# Fitting a minibinder to a bacterial plasmid stabilization protein

This site on a bacterial plasmid stabilization protein poses a mixed chemical problem. Its helices set tiny alanines among bulky aromatic rings and charged side chains, and a strand runs alongside. A binder has to cover that uneven surface while compensating any polar groups it takes away from water.

Target sequence: MKIVFLESSAPDVAWFRFYYQSVFPDGARRAGLQFKALQTTLAANPYAGHPSDTGRDVRELFIPRTPFTLIYRVTPQQIEVLRLWDTRRGDTF

Starting minibinder, 84 residues: EELEFEMEFLDEDDENSQPLFYKWLARALYRQAKDKPNADEFRREFREFMRVLREAKKGGKGGRKKLRELFRKLFEAYRRIMSQ

Here is the predicted structure of the unmutated complex.
Amino acid sequence: MKIVFLESSAPDVAWFRFYYQSVFPDGARRAGLQFKALQTTLAANPYAGHPSDTGRDVRELFIPRTPFTLIYRVTPQQIEVLRLWDTRRGDTF
Amino acid sequence: EELEFEMEFLDEDDENSQPLFYKWLARALYRQAKDKPNADEFRREFREFMRVLREAKKGGKGGRKKLRELFRKLFEAYRRIMSQ
């Protein structure tokens, strides 16, 4: 199933890239591999994440060995990423 | 209300996709920050970033490194505004 990043996630994606380019570059290779592998897993198994506490059609899937979680929903056509949540930022989600 | 954008490639090594990816990022940041107080620096960085982006899309060599540097500056200006 295709994965689409909605515009609401773009600042999160920008933060993810900045974090591994400027703040924790030593983790960048592993994080890139984990993020790529996670997208492959999610495309093959759209319900791999767990239901969000909001209780609607929103799901959460943690990216191993990073502080980031994908916040997404499944539609009949595609997986829609709403946020790429940095769990350390408390107030952005 | 949110614009849907297909982003199947987030890999920095995909040279053909990088200008589209950066455009998407920069426009999303602009929409959120353009009307914030003290956004003059951010708007200047955005204009310069978009100028270099257009040159890179037309096949400019060496533009990828410059584009990455300018995006970092753009994002830093964004963060200063949004941390208020």

All structures and outcomes here are computed predictions, not laboratory measurements. Each mutant is made from the running best, which changes only when a mutant improves on it.

## A28V/L29H

In binder helix 1, A28 touches target E7 and L29 touches target P11. How does A28V/L29H compare with the running best?

It is predicted to bind worse. V28 keeps target E7, and both new residues reach target A10, but H29 leaves P11. Binder W24 and L25 also lose contacts, suggesting a poorly seated helix.

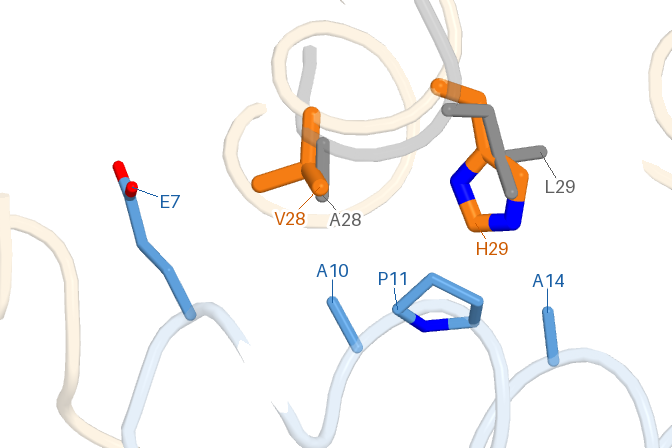
A28V/L29H beside target E7, A10, P11 and A14, with old side chains gray, new ones orange and target residues blue. These views use one predicted model apiece and draw its polar contacts as dashes; the description keeps to bonds found in a majority of the models.

## M7L

Binder loop residue M7 rests against target F5. What does M7L do to the interaction?

Nothing notable, in the model. L7 leaves that ring and only grazes target Q39, so methionine's contact seems dispensable.

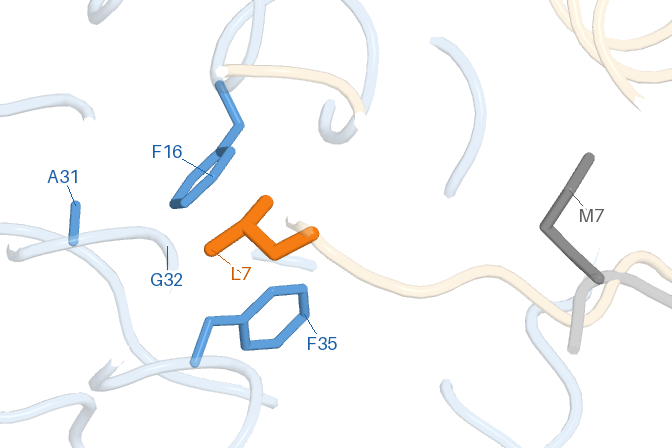
M7L near target F16, A31, G32 and F35, with the old binder overlaid on the new pose.

## E4D/E6D

In the binder's loop, E4 touches target V4, while E6 has no steady partner. Would E4D/E6D make the complex more or less stable?

About equally stable, by prediction. D4 just brushes target V4 and D6 stays free. Both keep their charge, and their length apparently matters little.

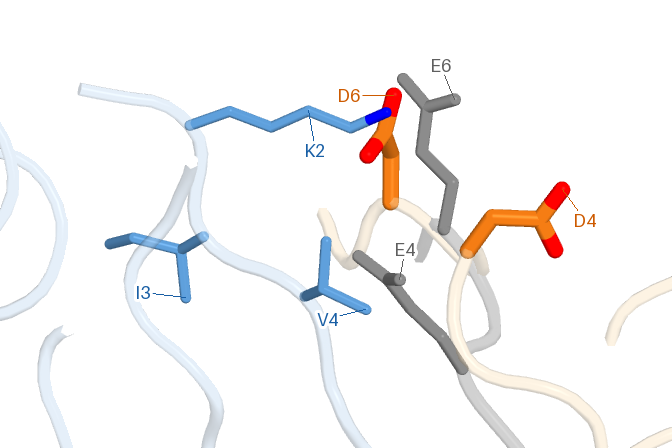
E4D/E6D near target K2, I3 and V4, with the old binder overlaid on the new pose.

## E8T/F75L

Binder E8 has no steady contact, while F75, in helix 3, covers target A14, W15 and F18. Would binding stay the same with E8T/F75L?

No, predicted binding drops sharply. L75 loses target W15, and T8 only skims target K36 and Q39. The missing ring is the likelier cause, though the edits come together.

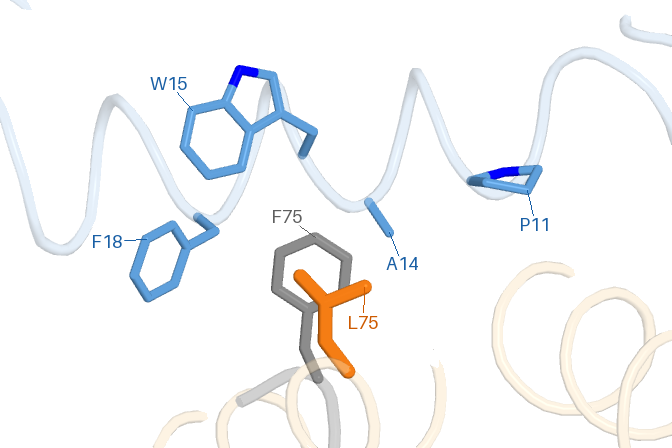
F75L against target P11, A14, W15 and F18.

## Y78F

Y78, in binder helix 3, grazes target P11. What happens to affinity with Y78F?

Predicted affinity falls, although F78 settles against target P11 and F93. Binder E1 moves near the like-charged target E7, but the contacts offer no clear explanation.

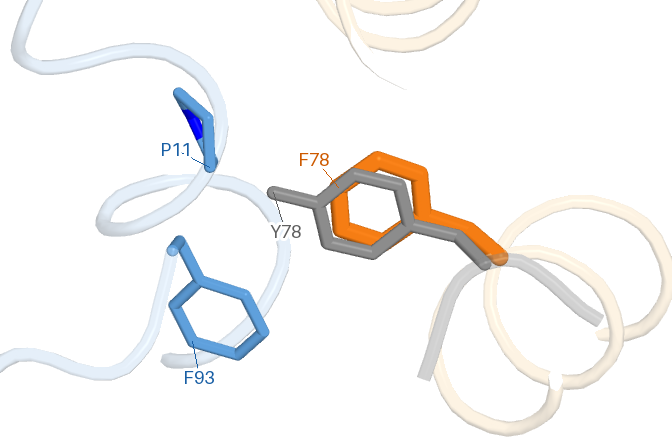
Y78F beside target P11 and F93.

## E12A/F75K

Binder loop residue E12 lacks a steady partner, and F75 lies on target A14, W15 and F18. How does E12A/F75K compare with the running best?

It is predicted to bind far worse, and the model cannot place it reliably. A charged lysine probably suits this nonpolar patch badly, though E12A may contribute.

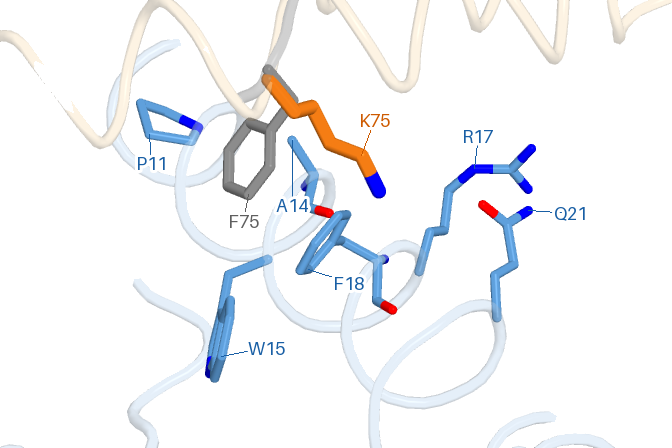
F75K laid onto the earlier pose, near target A14, W15 and F18.

## F5L/R79M

Binder F5 brushes V4 and F5 of the target strand, and binder R79 leans on target W15. What does F5L/R79M do to the interaction?

It tightens the modelled interaction, and both edits carry forward. Binder L5 and M7 form backbone hydrogen bonds with target F5 and I3, respectively, while M79 spans target W15 and F18. Strand pairing could explain the gain, as could a flexible, nonpolar chain against the rings.

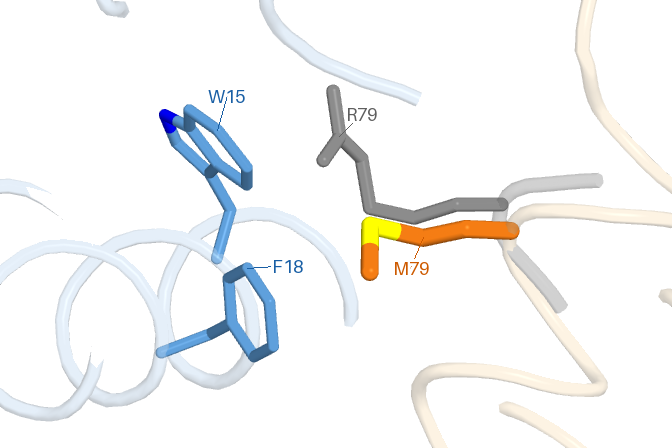
R79M against target W15 and F18.

## E8S/F21K

Binder E8 now skims target Q39, and F21, in helix 1, contacts target V13 and R17. Would E8S/F21K make the complex more or less stable?

Less stable, the model predicts. Neither new residue holds a contact, and the binder shifts. Lysine may be repelled by the positive target R17.

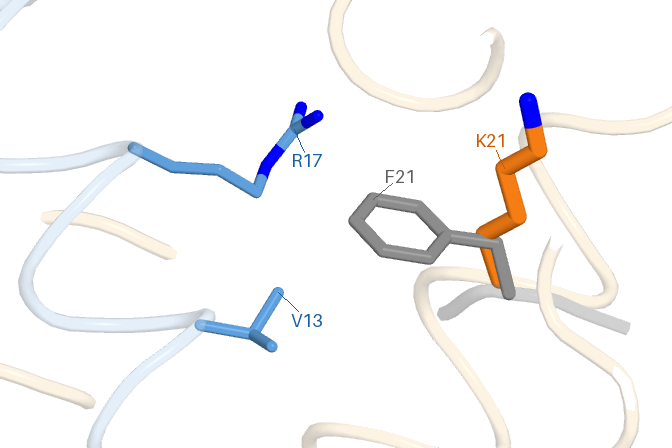
F21K near target V13 and R17.

## F21L

Binder F21 still sits against target V13 and R17. With F21L as the only difference, would binding stay the same?

No, predicted binding increases, and F21L is kept. L21 only grazes target R17, while binder D11 regains a salt bridge with target K36. A smaller nonpolar residue may let the loop settle better.

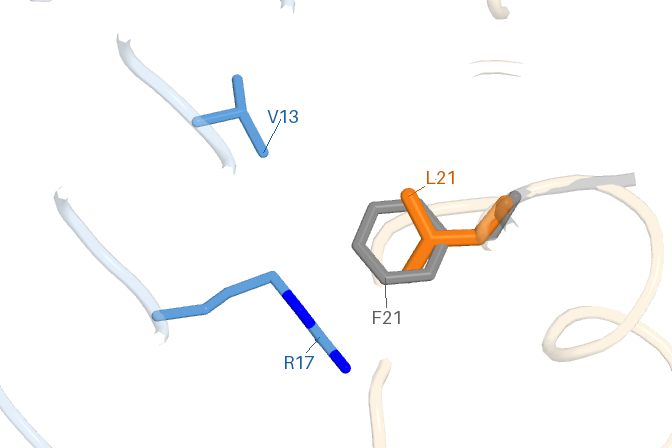
F21L near target V13 and R17.

## D11E/E12Q

Binder D11 pairs with target K36, and E12 brushes target R17. What happens to affinity with D11E/E12Q?

Computed affinity falls. E11 trades the salt bridge for contact with target Q39, and Q12 has no steady partner. The longer acid perhaps misplaces its charge.

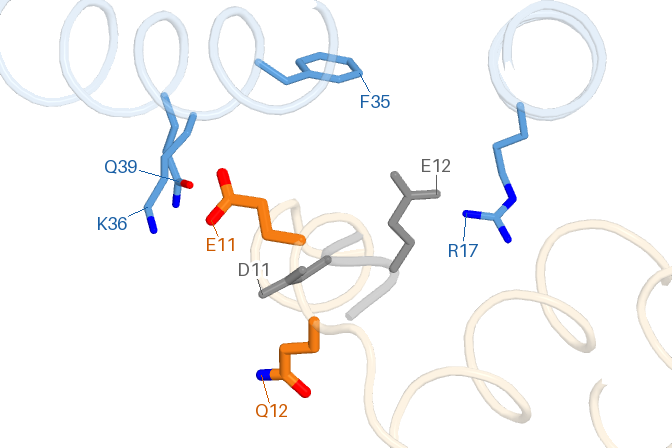
D11E/E12Q near target R17, F35, K36 and Q39.

## E12K/M79F

Binder E12 lightly touches target R17, while M79 covers target W15 and F18. How does E12K/M79F compare with the running best?

It is expected to bind worse. K12 finds no partner, and F79 moves to target T92 and F93. Either charge reversal near the arginine or leaving the aromatic patch could be responsible.

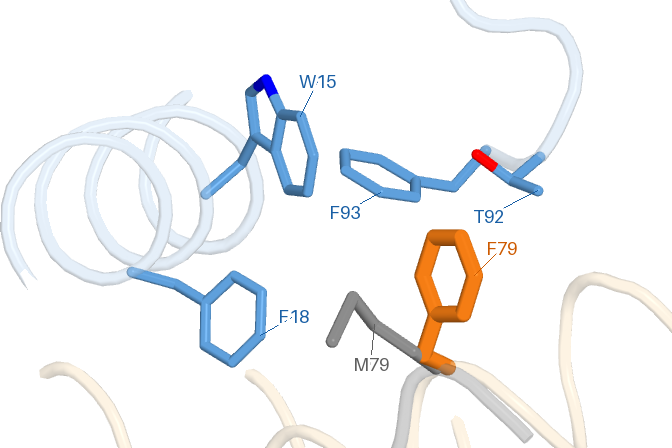
M79F with target W15, F18, T92 and F93.

## L5F/E76F

Binder L5 makes a backbone hydrogen bond with target F5, and E76, in helix 3, touches target F18. What does L5F/E76F do to the interaction?

It tightens the predicted interaction, giving a new running best. In a shifted pose, the restored binder F5 bonds to the backbone of target I3 and nestles among target I3, F5, F35 and Q39. F76 meets target F18. Either ring may help by burying more nonpolar surface.

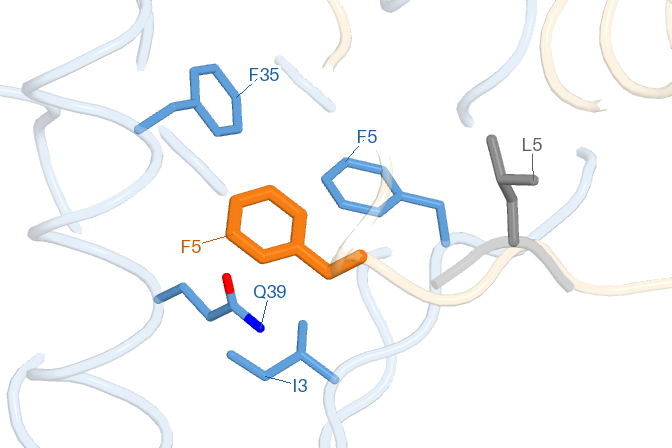
L5F among target I3, F5, F35 and Q39, with the old binder overlaid on the new pose.

## L21V/L25F

In binder helix 1, L21 now rests on target R17, and L25 on target A10 and V13. Would L21V/L25F make the complex more or less stable?

Much less stable in the prediction, with no dependable pose. Phenylalanine may crowd the target helix, and valine favors helices less than leucine does, but neither idea is tested alone.

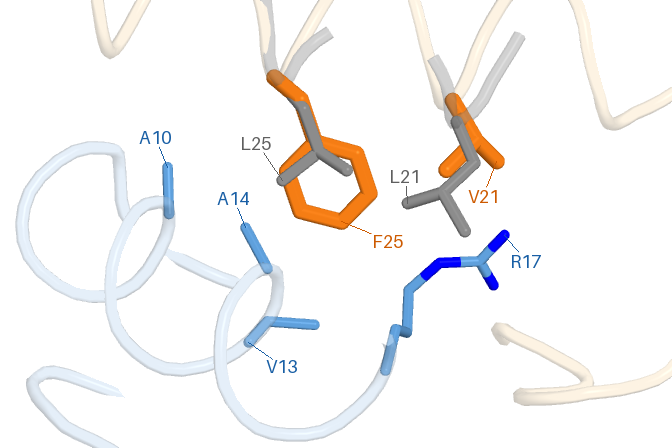
L21V/L25F with target A10, V13, A14 and R17.

## Y22Q

Y22, in binder helix 1, hydrogen-bonds to target R17. Would binding stay the same with Y22Q?

No, modelled binding decreases. Q22 scarcely reaches the arginine. Glutamine can accept hydrogen bonds, but is probably too short here.

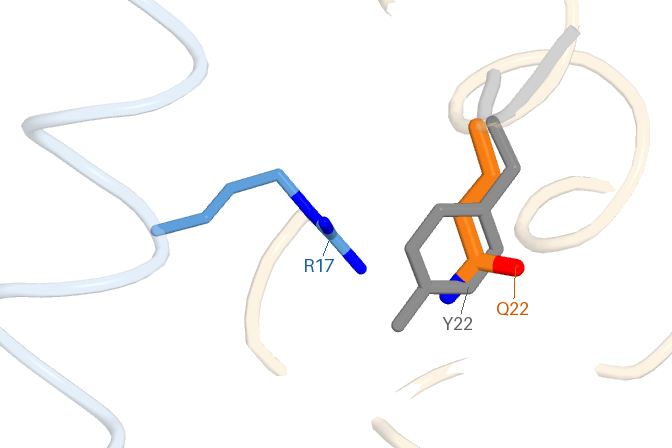
Y22Q beside target R17.

## F9Y/F76W

Binder loop residue F9 sits among target F5, V13, F16 and F35, its backbone bonded to target R17. Binder F76 touches target F18. What happens to affinity with F9Y/F76W?

Predicted affinity falls steeply. The pose shifts and Y9 ends up on target K36, while W76 keeps its partner. The greasy pocket plausibly rejects a hydroxyl, though tryptophan may share the blame.

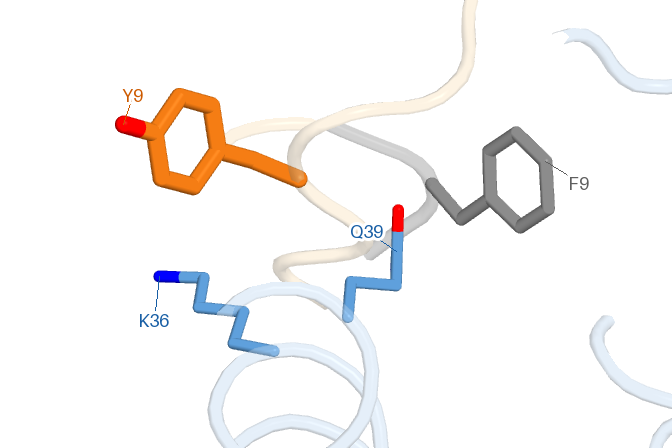
F9Y near target K36 and Q39, with the old binder overlaid on the new pose.

## E8L

Binder E8 now forms a salt bridge with target K36. How does E8L compare with the running best?

It is predicted to bind comparably, and is not kept. L8 reaches target F5, F16 and F35, while binder F9 gives up much of that pocket. One nonpolar residue seems simply to replace another.

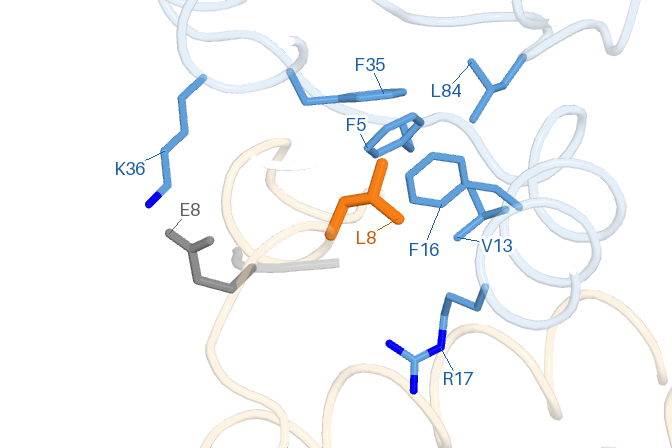
E8L with target F5, F16, F35 and K36.

## E6D/F75Y

Binder E6 grazes target Q39, and F75 now covers target P11, A14 and W15. What does E6D/F75Y do to the interaction?

The modelled interaction holds, and the running best stands. Both residues keep their contacts, suggesting that position 75 tolerates a hydroxyl when the ring remains.

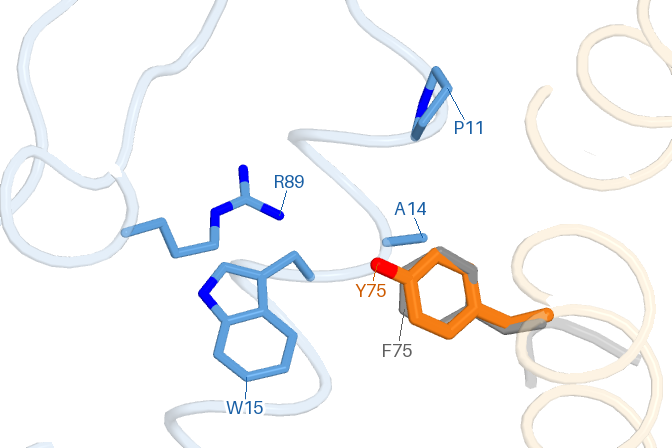
F75Y with target P11, A14, W15 and R89.

## F9W/F71Y

Binder F9 fills the pocket of target F5, V13, F16 and F35, while F71, in helix 3, touches target A14. Would F9W/F71Y make the complex more or less stable?

Far less stable, by computation. The binder shifts and W9 has no steady contact, although Y71 gains a hydrogen bond to the backbone of target A14. Tryptophan may be too large for the pocket, but its effect is not isolated.

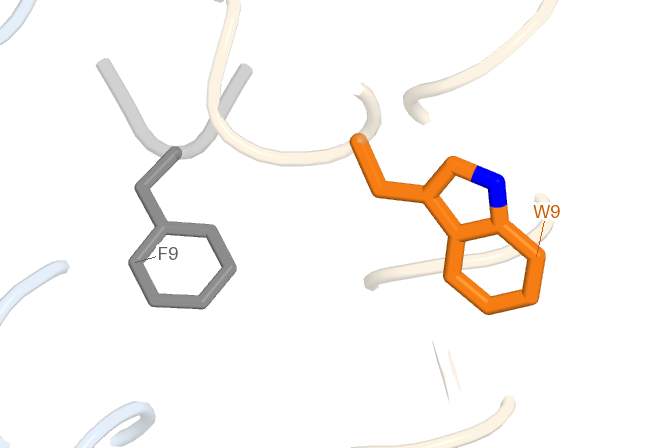
F9W, with the old binder overlaid on the new pose and no target residue close enough to draw.

## L10F/Q18N

Binder L10 lies among target F16, R17, Y20 and A31, and Q18, in helix 1, hydrogen-bonds to target R17. Would binding stay the same with L10F/Q18N?

No, predicted binding decreases. F10 merely brushes target A28, N18 loses contact, and binder E12 and Y22 also lose hydrogen bonds. The ring may be too bulky, or the amide too short.

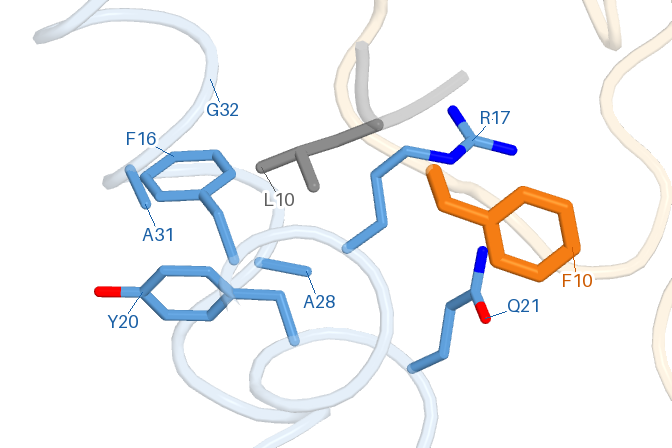
L10F near target F16, R17, Y20, A28 and A31.

## What this target wants from a binder

The best design is the L5F/E76F mutant, predicted to bind far better than the start. Because position 5 returns to phenylalanine, its net edits are F21L/E76F/R79M.

Final sequence: EELEFEMEFLDEDDENSQPLLYKWLARALYRQAKDKPNADEFRREFREFMRVLREAKKGGKGGRKKLRELFRKLFFAYMRIMSQ

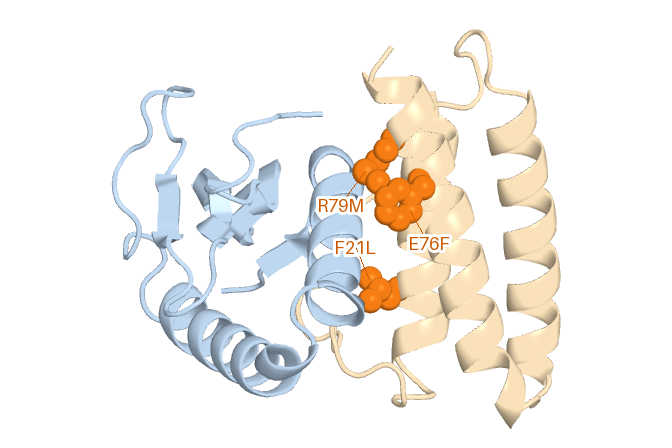
The final complex, with the target pale blue, the binder pale orange and side chains that differ from the start as orange spheres.

In the binder's loop, the predictions favor backbone pairing with the target strand, with F5, F9 and L10 against nonpolar surface and aspartate retained at 11. In helix 1, they favor leucine over phenylalanine at 21, and a tyrosine at 22 that reaches target R17. Binder W24, L25, A28 and L29 cover the target around E7 to V13.

In helix 3, they favor phenylalanine or tyrosine at 75 and tyrosine at 78. Nonpolar F76 and M79 also appear suitable, though each arrives with another edit.

The predictions argue against lysine at binder positions 21 and 75, extra bulk at 9, 10, 25 and 28, and shorter partners for target R17. Most of those warnings rest on paired edits, so they are less certain than the single-edit preferences for L21, Y22 and Y78.